# Mutating a minibinder against a putative quinol monooxygenase

The target is a putative quinol monooxygenase from Anaerotignum, possibly just one domain of it: MVVLIAKNTVKEGLQQEFLKLAKEMTVKTRQEKGCISYDLASDQSDAQVFYFIEKYQDEKAVEFHRATEYFRTLVPQIGALRVKPSEVSTCTVVE

The starting design is an 86-residue minibinder: SERERRIAELQARKAEIDARLDKALEILAALERKQSYNRKHNPNYTKEAERALQEQIREVAAIVDALFAELGEVIKELKRLGVLKQ

The site is largely helical. The binder's first helix faces a charged stretch made of target Glu59, Glu63, Arg66 and Arg72, while its second lies against target Phe71, Arg72, Val75, Pro76 and Gln77. All structures and effects described here are computed, so they are plausible but untested. Mutations are always in the binder.

## 1. Ala29Gly and Phe68Gln

Ala29, in the first helix, rests against target Glu63, and Phe68, in the second, covers target Phe71, Arg72, Val75 and Pro76. With both mutations applied, predicted binding is enhanced, and this becomes the best design so far.

The contacts do not explain the gain. Both new residues only graze the target, and binder Asp18 and Leu21 let go of target Arg72. Smaller side chains may let the helices settle differently, but neither mutation can be credited alone.

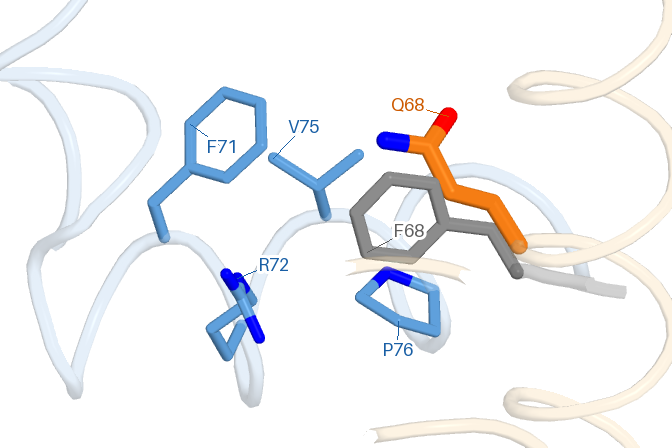
Phe68Gln beside target Phe71, Arg72, Val75 and Pro76, with the old side chain gray, the new one orange and the target's residues blue. Dashes in these pictures mark polar contacts in a single prediction; only those that persist from model to model count as bonds in the text.

## 2. Glu32Lys and Lys79Gln

Glu32 forms a salt bridge with target Arg66, and Lys79 hydrogen-bonds to target Gln77. The mutated binder is predicted to underperform the best design so far and is set aside.

Gln79 keeps the hydrogen bond, but Lys32, now against target Glu59, brings a positive charge close to Arg66. Binder Ser36 also loses its hydrogen bond to Glu59. The charge reversal is the likelier cause, and restored contacts with target Arg72 do not compensate.

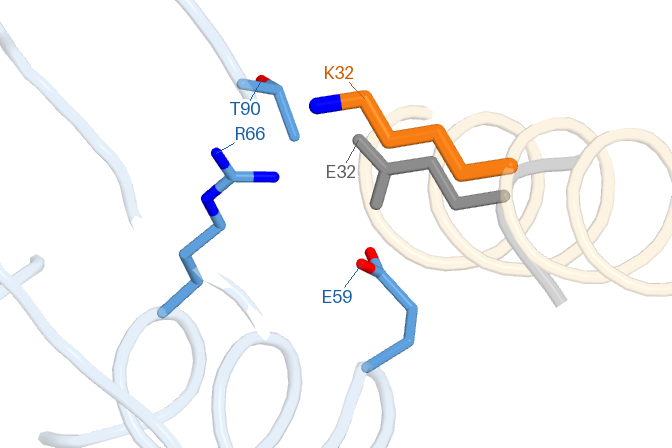
Glu32Lys with target Glu59, Arg66 and Thr90.

## 3. Glu32Ala and Arg33Gln

These neighbors make complementary salt bridges, Glu32 with target Arg66 and Arg33 with target Glu63. Swapping in alanine and glutamine is expected to leave a much weaker binder, so neither is kept.

The model cannot place this variant on the target with confidence. The two charges plausibly fix the position of the first helix, though their separate contributions are unknown.

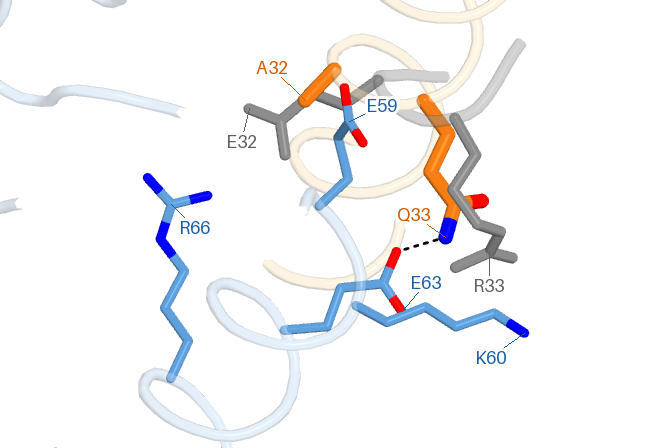
Arg33Gln and Glu32Ala with target Glu59, Lys60, Glu63 and Arg66.

## 4. Ala69Pro and Lys76Phe

Both positions lie in the second helix, and neither makes steady contact with the target. Judged against the best design so far, this variant's predicted hold is far firmer, and both mutations are carried forward.

Phe76 packs against target Gln77, Ala80 and Leu81, while Pro69 just brushes target Pro76, Gly79 and Ala80. Binder Asp65 now reaches target Pro85, and binder Glu73 reaches Ala80. An aromatic ring covering a largely nonpolar patch is an attractive explanation, although proline may also help by bending the helix.

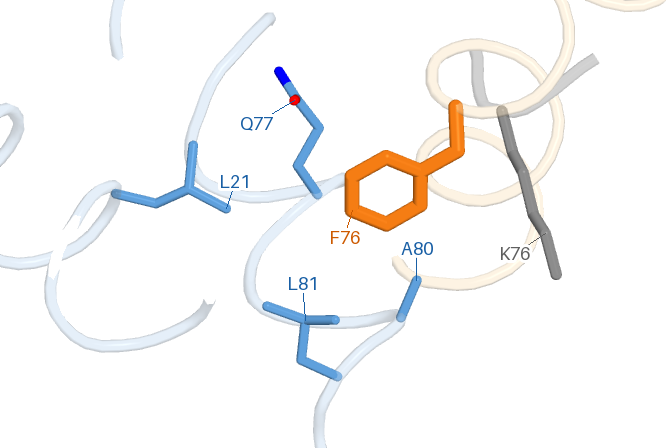
Lys76Phe with target Leu21, Gln77, Ala80 and Leu81.

## 5. Gly29Tyr and Lys79Tyr

Gly29 lies just within reach of target Glu63, and Lys79 hydrogen-bonds to target Gln77. With the tyrosines in place, computed binding is sharply reduced, and they are discarded.

Tyr29 packs against target Arg66, but Tyr79 loses the hydrogen bond, and binder Ser36 stops packing against target Glu59. A ring at 29 may wedge the first helix outward, or the lost bond may matter more.

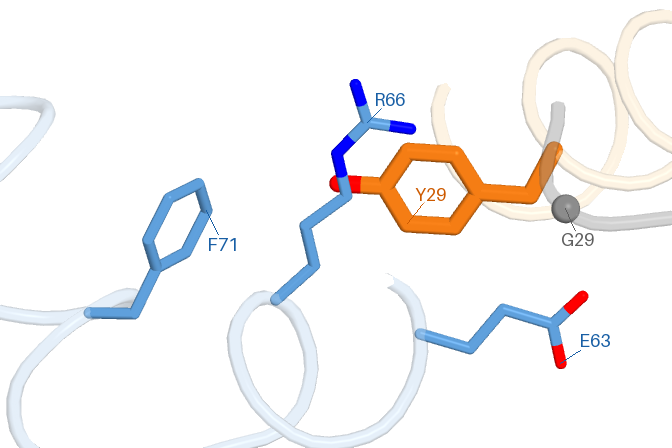
Gly29Tyr with target Glu63, Arg66 and Phe71.

## 6. Leu28Ile and Asp65Trp

Leu28 grazes target Arg66 from the first helix, and Asp65 rests on target Pro85 from the second. This binder is predicted to fall far short of the best design so far, which stands.

Both new residues keep the same partners. Binder Leu25 and Pro69 gain packing against target Arg72 and Gly79 respectively, but Phe76 loses target Leu81. Perhaps the bulky tryptophan shifts the second helix and partly unseats that ring.

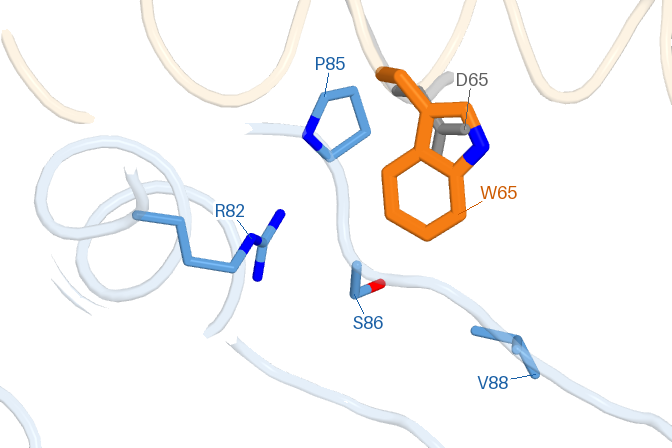
Asp65Trp with target Arg82, Pro85, Ser86 and Val88.

## 7. Pro69Ala and Lys79Met

Pro69 lightly touches target Pro76, Gly79 and Ala80, while Lys79 bonds to target Gln77. Swapping in alanine and methionine should, by the model, leave a much weaker binder, and the pair is dropped.

Ala69 makes the same faint contacts as proline, and binder Leu25 gains packing against target Arg72. Methionine has no amino group to donate the hydrogen bond and hardly reaches Gln77. That loss resembles the one with Tyr79, but removing proline could also change the helix's shape.

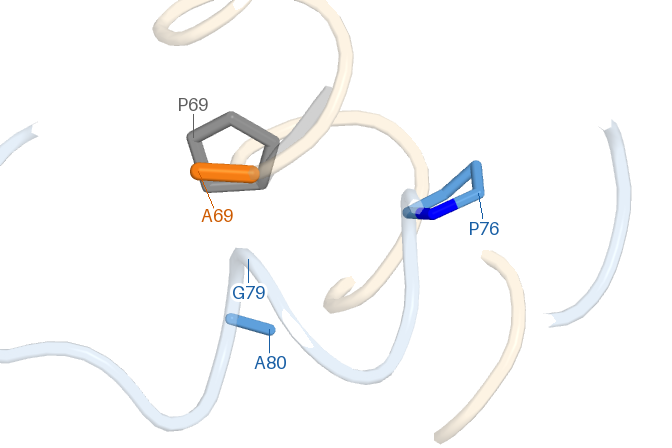
Pro69Ala with target Pro76, Gly79 and Ala80.

## 8. Asp18Leu and Ile75Val

In the best design so far, Asp18 is salt-bridged to target Arg72, and Ile75 packs against target Thr73 and Gln77. This variant's modelled hold is far looser, so it goes no further.

Leu18 cannot pair with the arginine, and the shorter Val75 keeps Gln77 but loses Thr73. Either loss could be responsible, and new packing between binder Gln68 and target Val75 does not offset them.

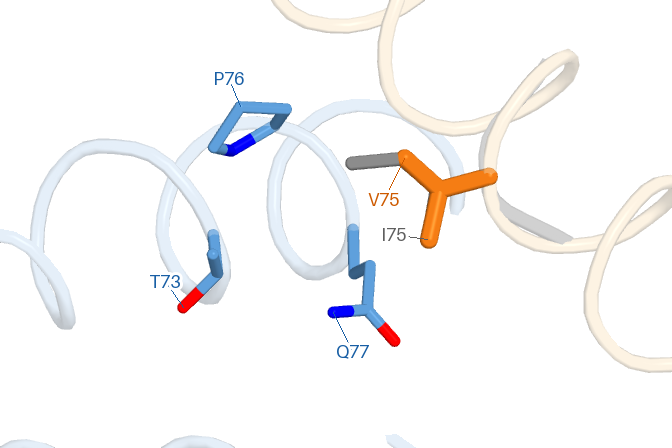
Ile75Val with target Thr73, Pro76 and Gln77.

## 9. Asp22Asn and Leu71Ala

Asp22 also forms a salt bridge with target Arg72, and Leu71 sits against target Pro76. With these mutations applied, binding is predicted to be roughly maintained, and the best design so far is unchanged.

Asn22 still lies against Arg72, and Ala71 still reaches Pro76. Apparently neither this salt bridge nor the length of the leucine is essential.

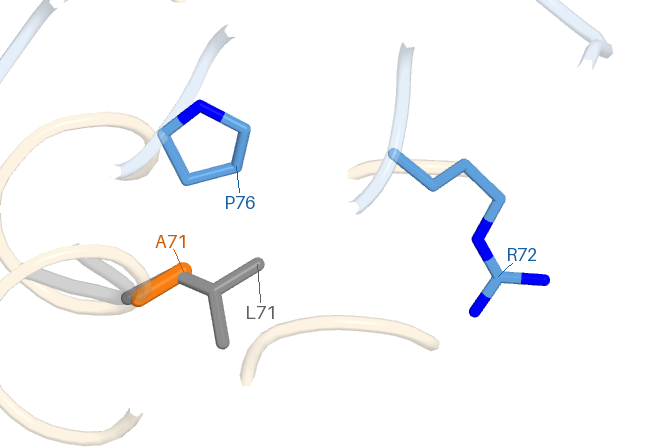
Leu71Ala with target Arg72 and Pro76.

## 10. Ala24Gln and Leu25Phe

In the first helix, Ala24 has no steady partner, and Leu25 only skims target Arg66 and Phe71. The binder with both mutations is predicted to outbind the best design so far and takes its place.

Phe25 packs against target Arg66, Phe71 and Arg72, and binder Leu28 now packs against Arg66 too. A flat ring suits an aromatic neighbor flanked by long arginine side chains. Gln24 stays out of the interface, so phenylalanine is the likelier contributor, though it is not tested alone.

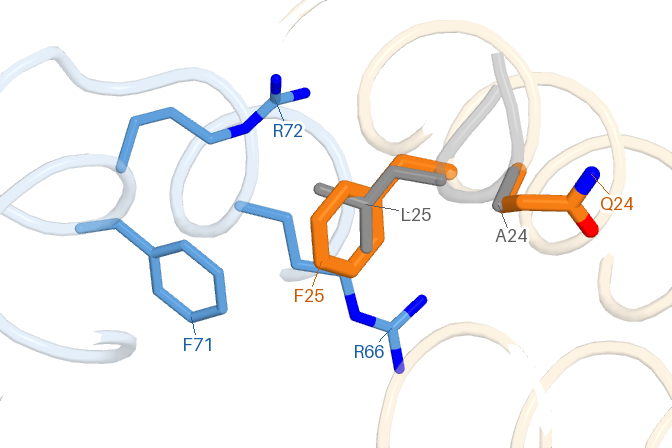
Leu25Phe and Ala24Gln with target Arg66, Phe71 and Arg72.

## 11. Gln68Phe and Phe76Lys

Gln68 now rests against target Pro76, and Phe76 covers target Gln77, Ala80 and Leu81. Swapping the starting residues back in is expected to leave a much weaker binder, so the reversions are rejected.

Phe68 packs against target Val75 and Pro76, and binder Asp18 and Leu21 engage target Arg72 again. However, Lys76 finds no steady partner, and binder Arg33, Asp65 and Glu73 all lose packing. A ring at 68 seems to be no substitute for one at 76.

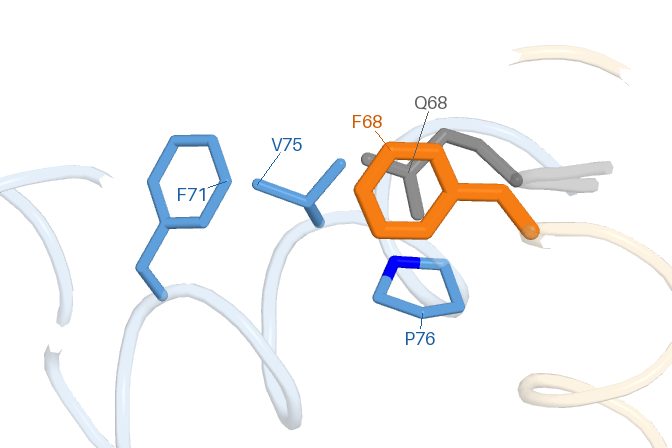
Gln68Phe with target Phe71, Val75 and Pro76.

## 12. Asp18Glu and Asp22Glu

Asp18 now only grazes target Arg72, while Asp22 keeps its salt bridge to it. Judged against the best design so far, this variant's predicted hold is about as firm, and the aspartates stay.

Neither glutamate makes steady contact, and binder Ile75 slips off target Thr73. In this background both the Arg72 salt bridge and the Thr73 contact appear dispensable, which cautions against any simple reading of variant 8.

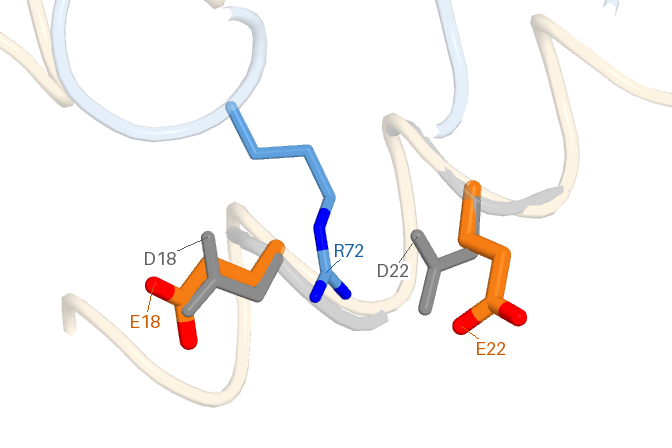
Asp22Glu and Asp18Glu with target Arg72.

## 13. Gln68Glu and Phe76Thr

Gln68 packs against target Pro76, and Phe76 against target Gln77, Ala80 and Leu81. With both replaced, computed binding is reduced, and the variant is not kept.

Glu68 finds a salt bridge with target Arg82, and binder Asp18 gains a backbone hydrogen bond to target Arg72. But Thr76 scarcely reaches Gln77, and binder Glu73 leaves Ala80. The new polar contacts probably cannot repay the loss of nonpolar packing.

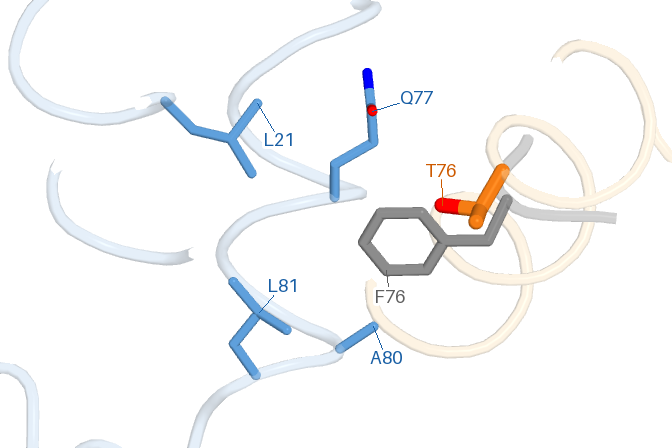
Phe76Thr with target Leu21, Gln77, Ala80 and Leu81.

## 14. Phe25Met and Leu71Tyr

Phe25 lies against target Arg66, Phe71 and Arg72, and Leu71 against target Pro76. This binder is predicted to underperform the best design so far by a wide margin and is discarded.

Met25 retains only Arg66, suggesting that a flexible chain cannot cover what the ring did. Tyr71 still meets Pro76, but binder Arg33, Asp65 and Gln68 lose packing, so its bulk may also be holding the surfaces apart.

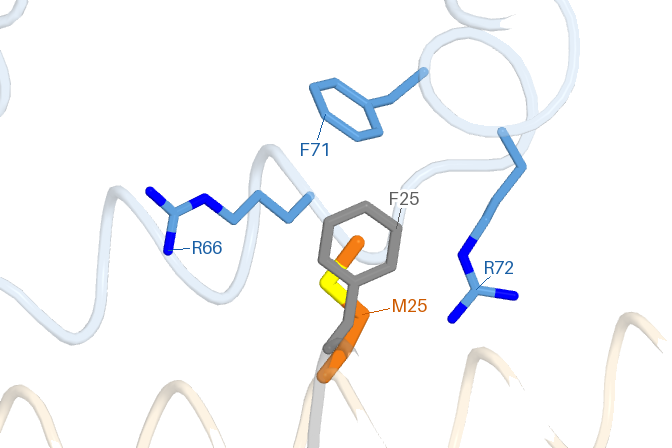
Phe25Met with target Arg66, Phe71 and Arg72.

## 15. Phe25Lys and Glu32Gln

Phe25 and Glu32 both engage target Arg66, by packing and by a salt bridge respectively, and the ring also covers target Phe71 and Arg72. Swapping in lysine and glutamine should leave a far weaker binder, according to the model, and neither is retained.

Lys25 only brushes Phe71, and Gln32 only brushes Arg66. Binder Leu28 and Ser36 lose packing as well. Removing an acid and adding a base probably suits this arginine-rich surface poorly.

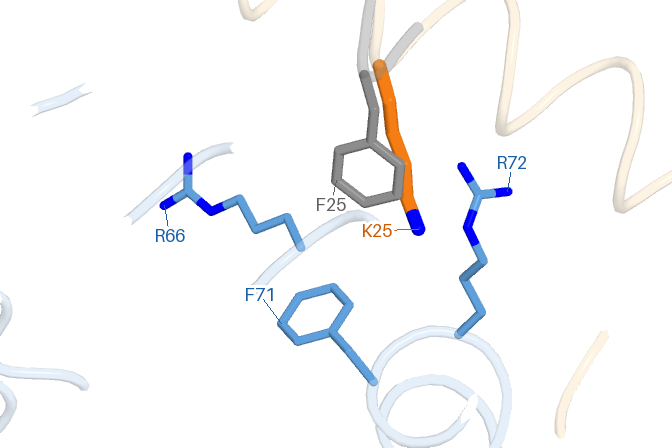
Phe25Lys with target Arg66, Phe71 and Arg72.

## 16. Lys40Tyr and Phe76Gln

Lys40, in the first helix, just reaches target Glu59, while Phe76 covers target Gln77, Ala80 and Leu81. Against the best design so far, this variant's predicted hold is much looser, and it is dropped.

Tyr40 packs against target Thr92, but Gln76 makes no steady contact, and binder Arg33, Ser36 and Asp65 lose packing. As with lysine and threonine, a polar residue at 76 leaves the patch uncovered, which is the likeliest cause.

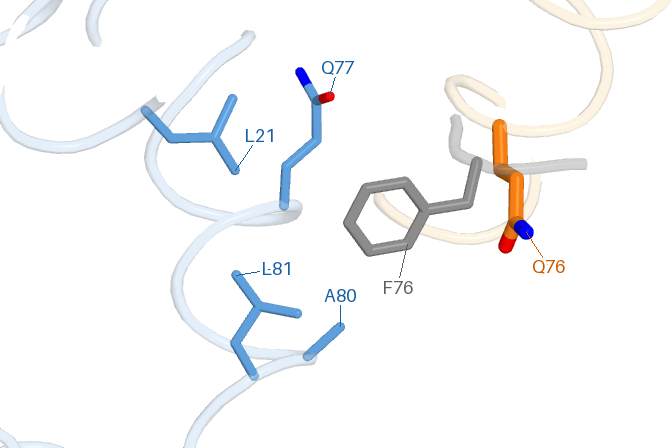
Phe76Gln with target Leu21, Gln77, Ala80 and Leu81.

## The resulting design

The best design overall is variant 10, carrying Ala24Gln, Leu25Phe, Ala29Gly, Phe68Gln, Ala69Pro and Lys76Phe. It is predicted to bind far better than the starting design, and its interface is modelled with confidence.

Its sequence is: SERERRIAELQARKAEIDARLDKQFEILGALERKQSYNRKHNPNYTKEAERALQEQIREVAAIVDALQPELGEVIFELKRLGVLKQ

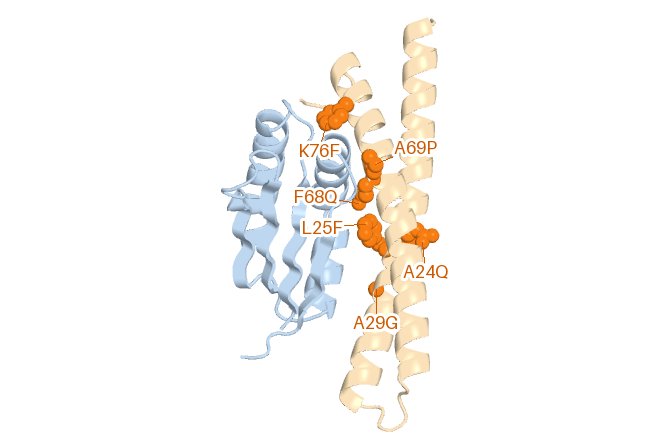
The whole final complex, with the target pale blue, the binder pale orange and side chains that differ from the start as orange spheres.

## What this target wants

The predictions favor an aromatic anchor on each binder helix: Phe25 against target Arg66, Phe71 and Arg72, and Phe76 against target Gln77, Ala80 and Leu81. They also favor complementary charges, with an acid at 32 facing target Arg66 and a base at 33 facing target Glu63.

Supporting contacts come from binder Ser36 and Lys79, which hydrogen-bond to target Glu59 and Gln77 respectively, and from Ile75 packing around target Pro76. Gly29, Gln68 and Pro69 belong to the favored design, though their individual roles are unresolved. The salt bridge from binder Asp22 to target Arg72 looks optional, and position 71 tolerates alanine.

The predictions argue against replacing either ring with a polar or flexible side chain, removing the charges at 32 and 33, or giving up the hydrogen bond at 79. Large aromatics at 29, 65 and 71 also appear only in variants with weaker predicted binding. Since every variant pairs two mutations, these preferences are inferences, best supported where different substitutions agree, as at 25, 32 and 76.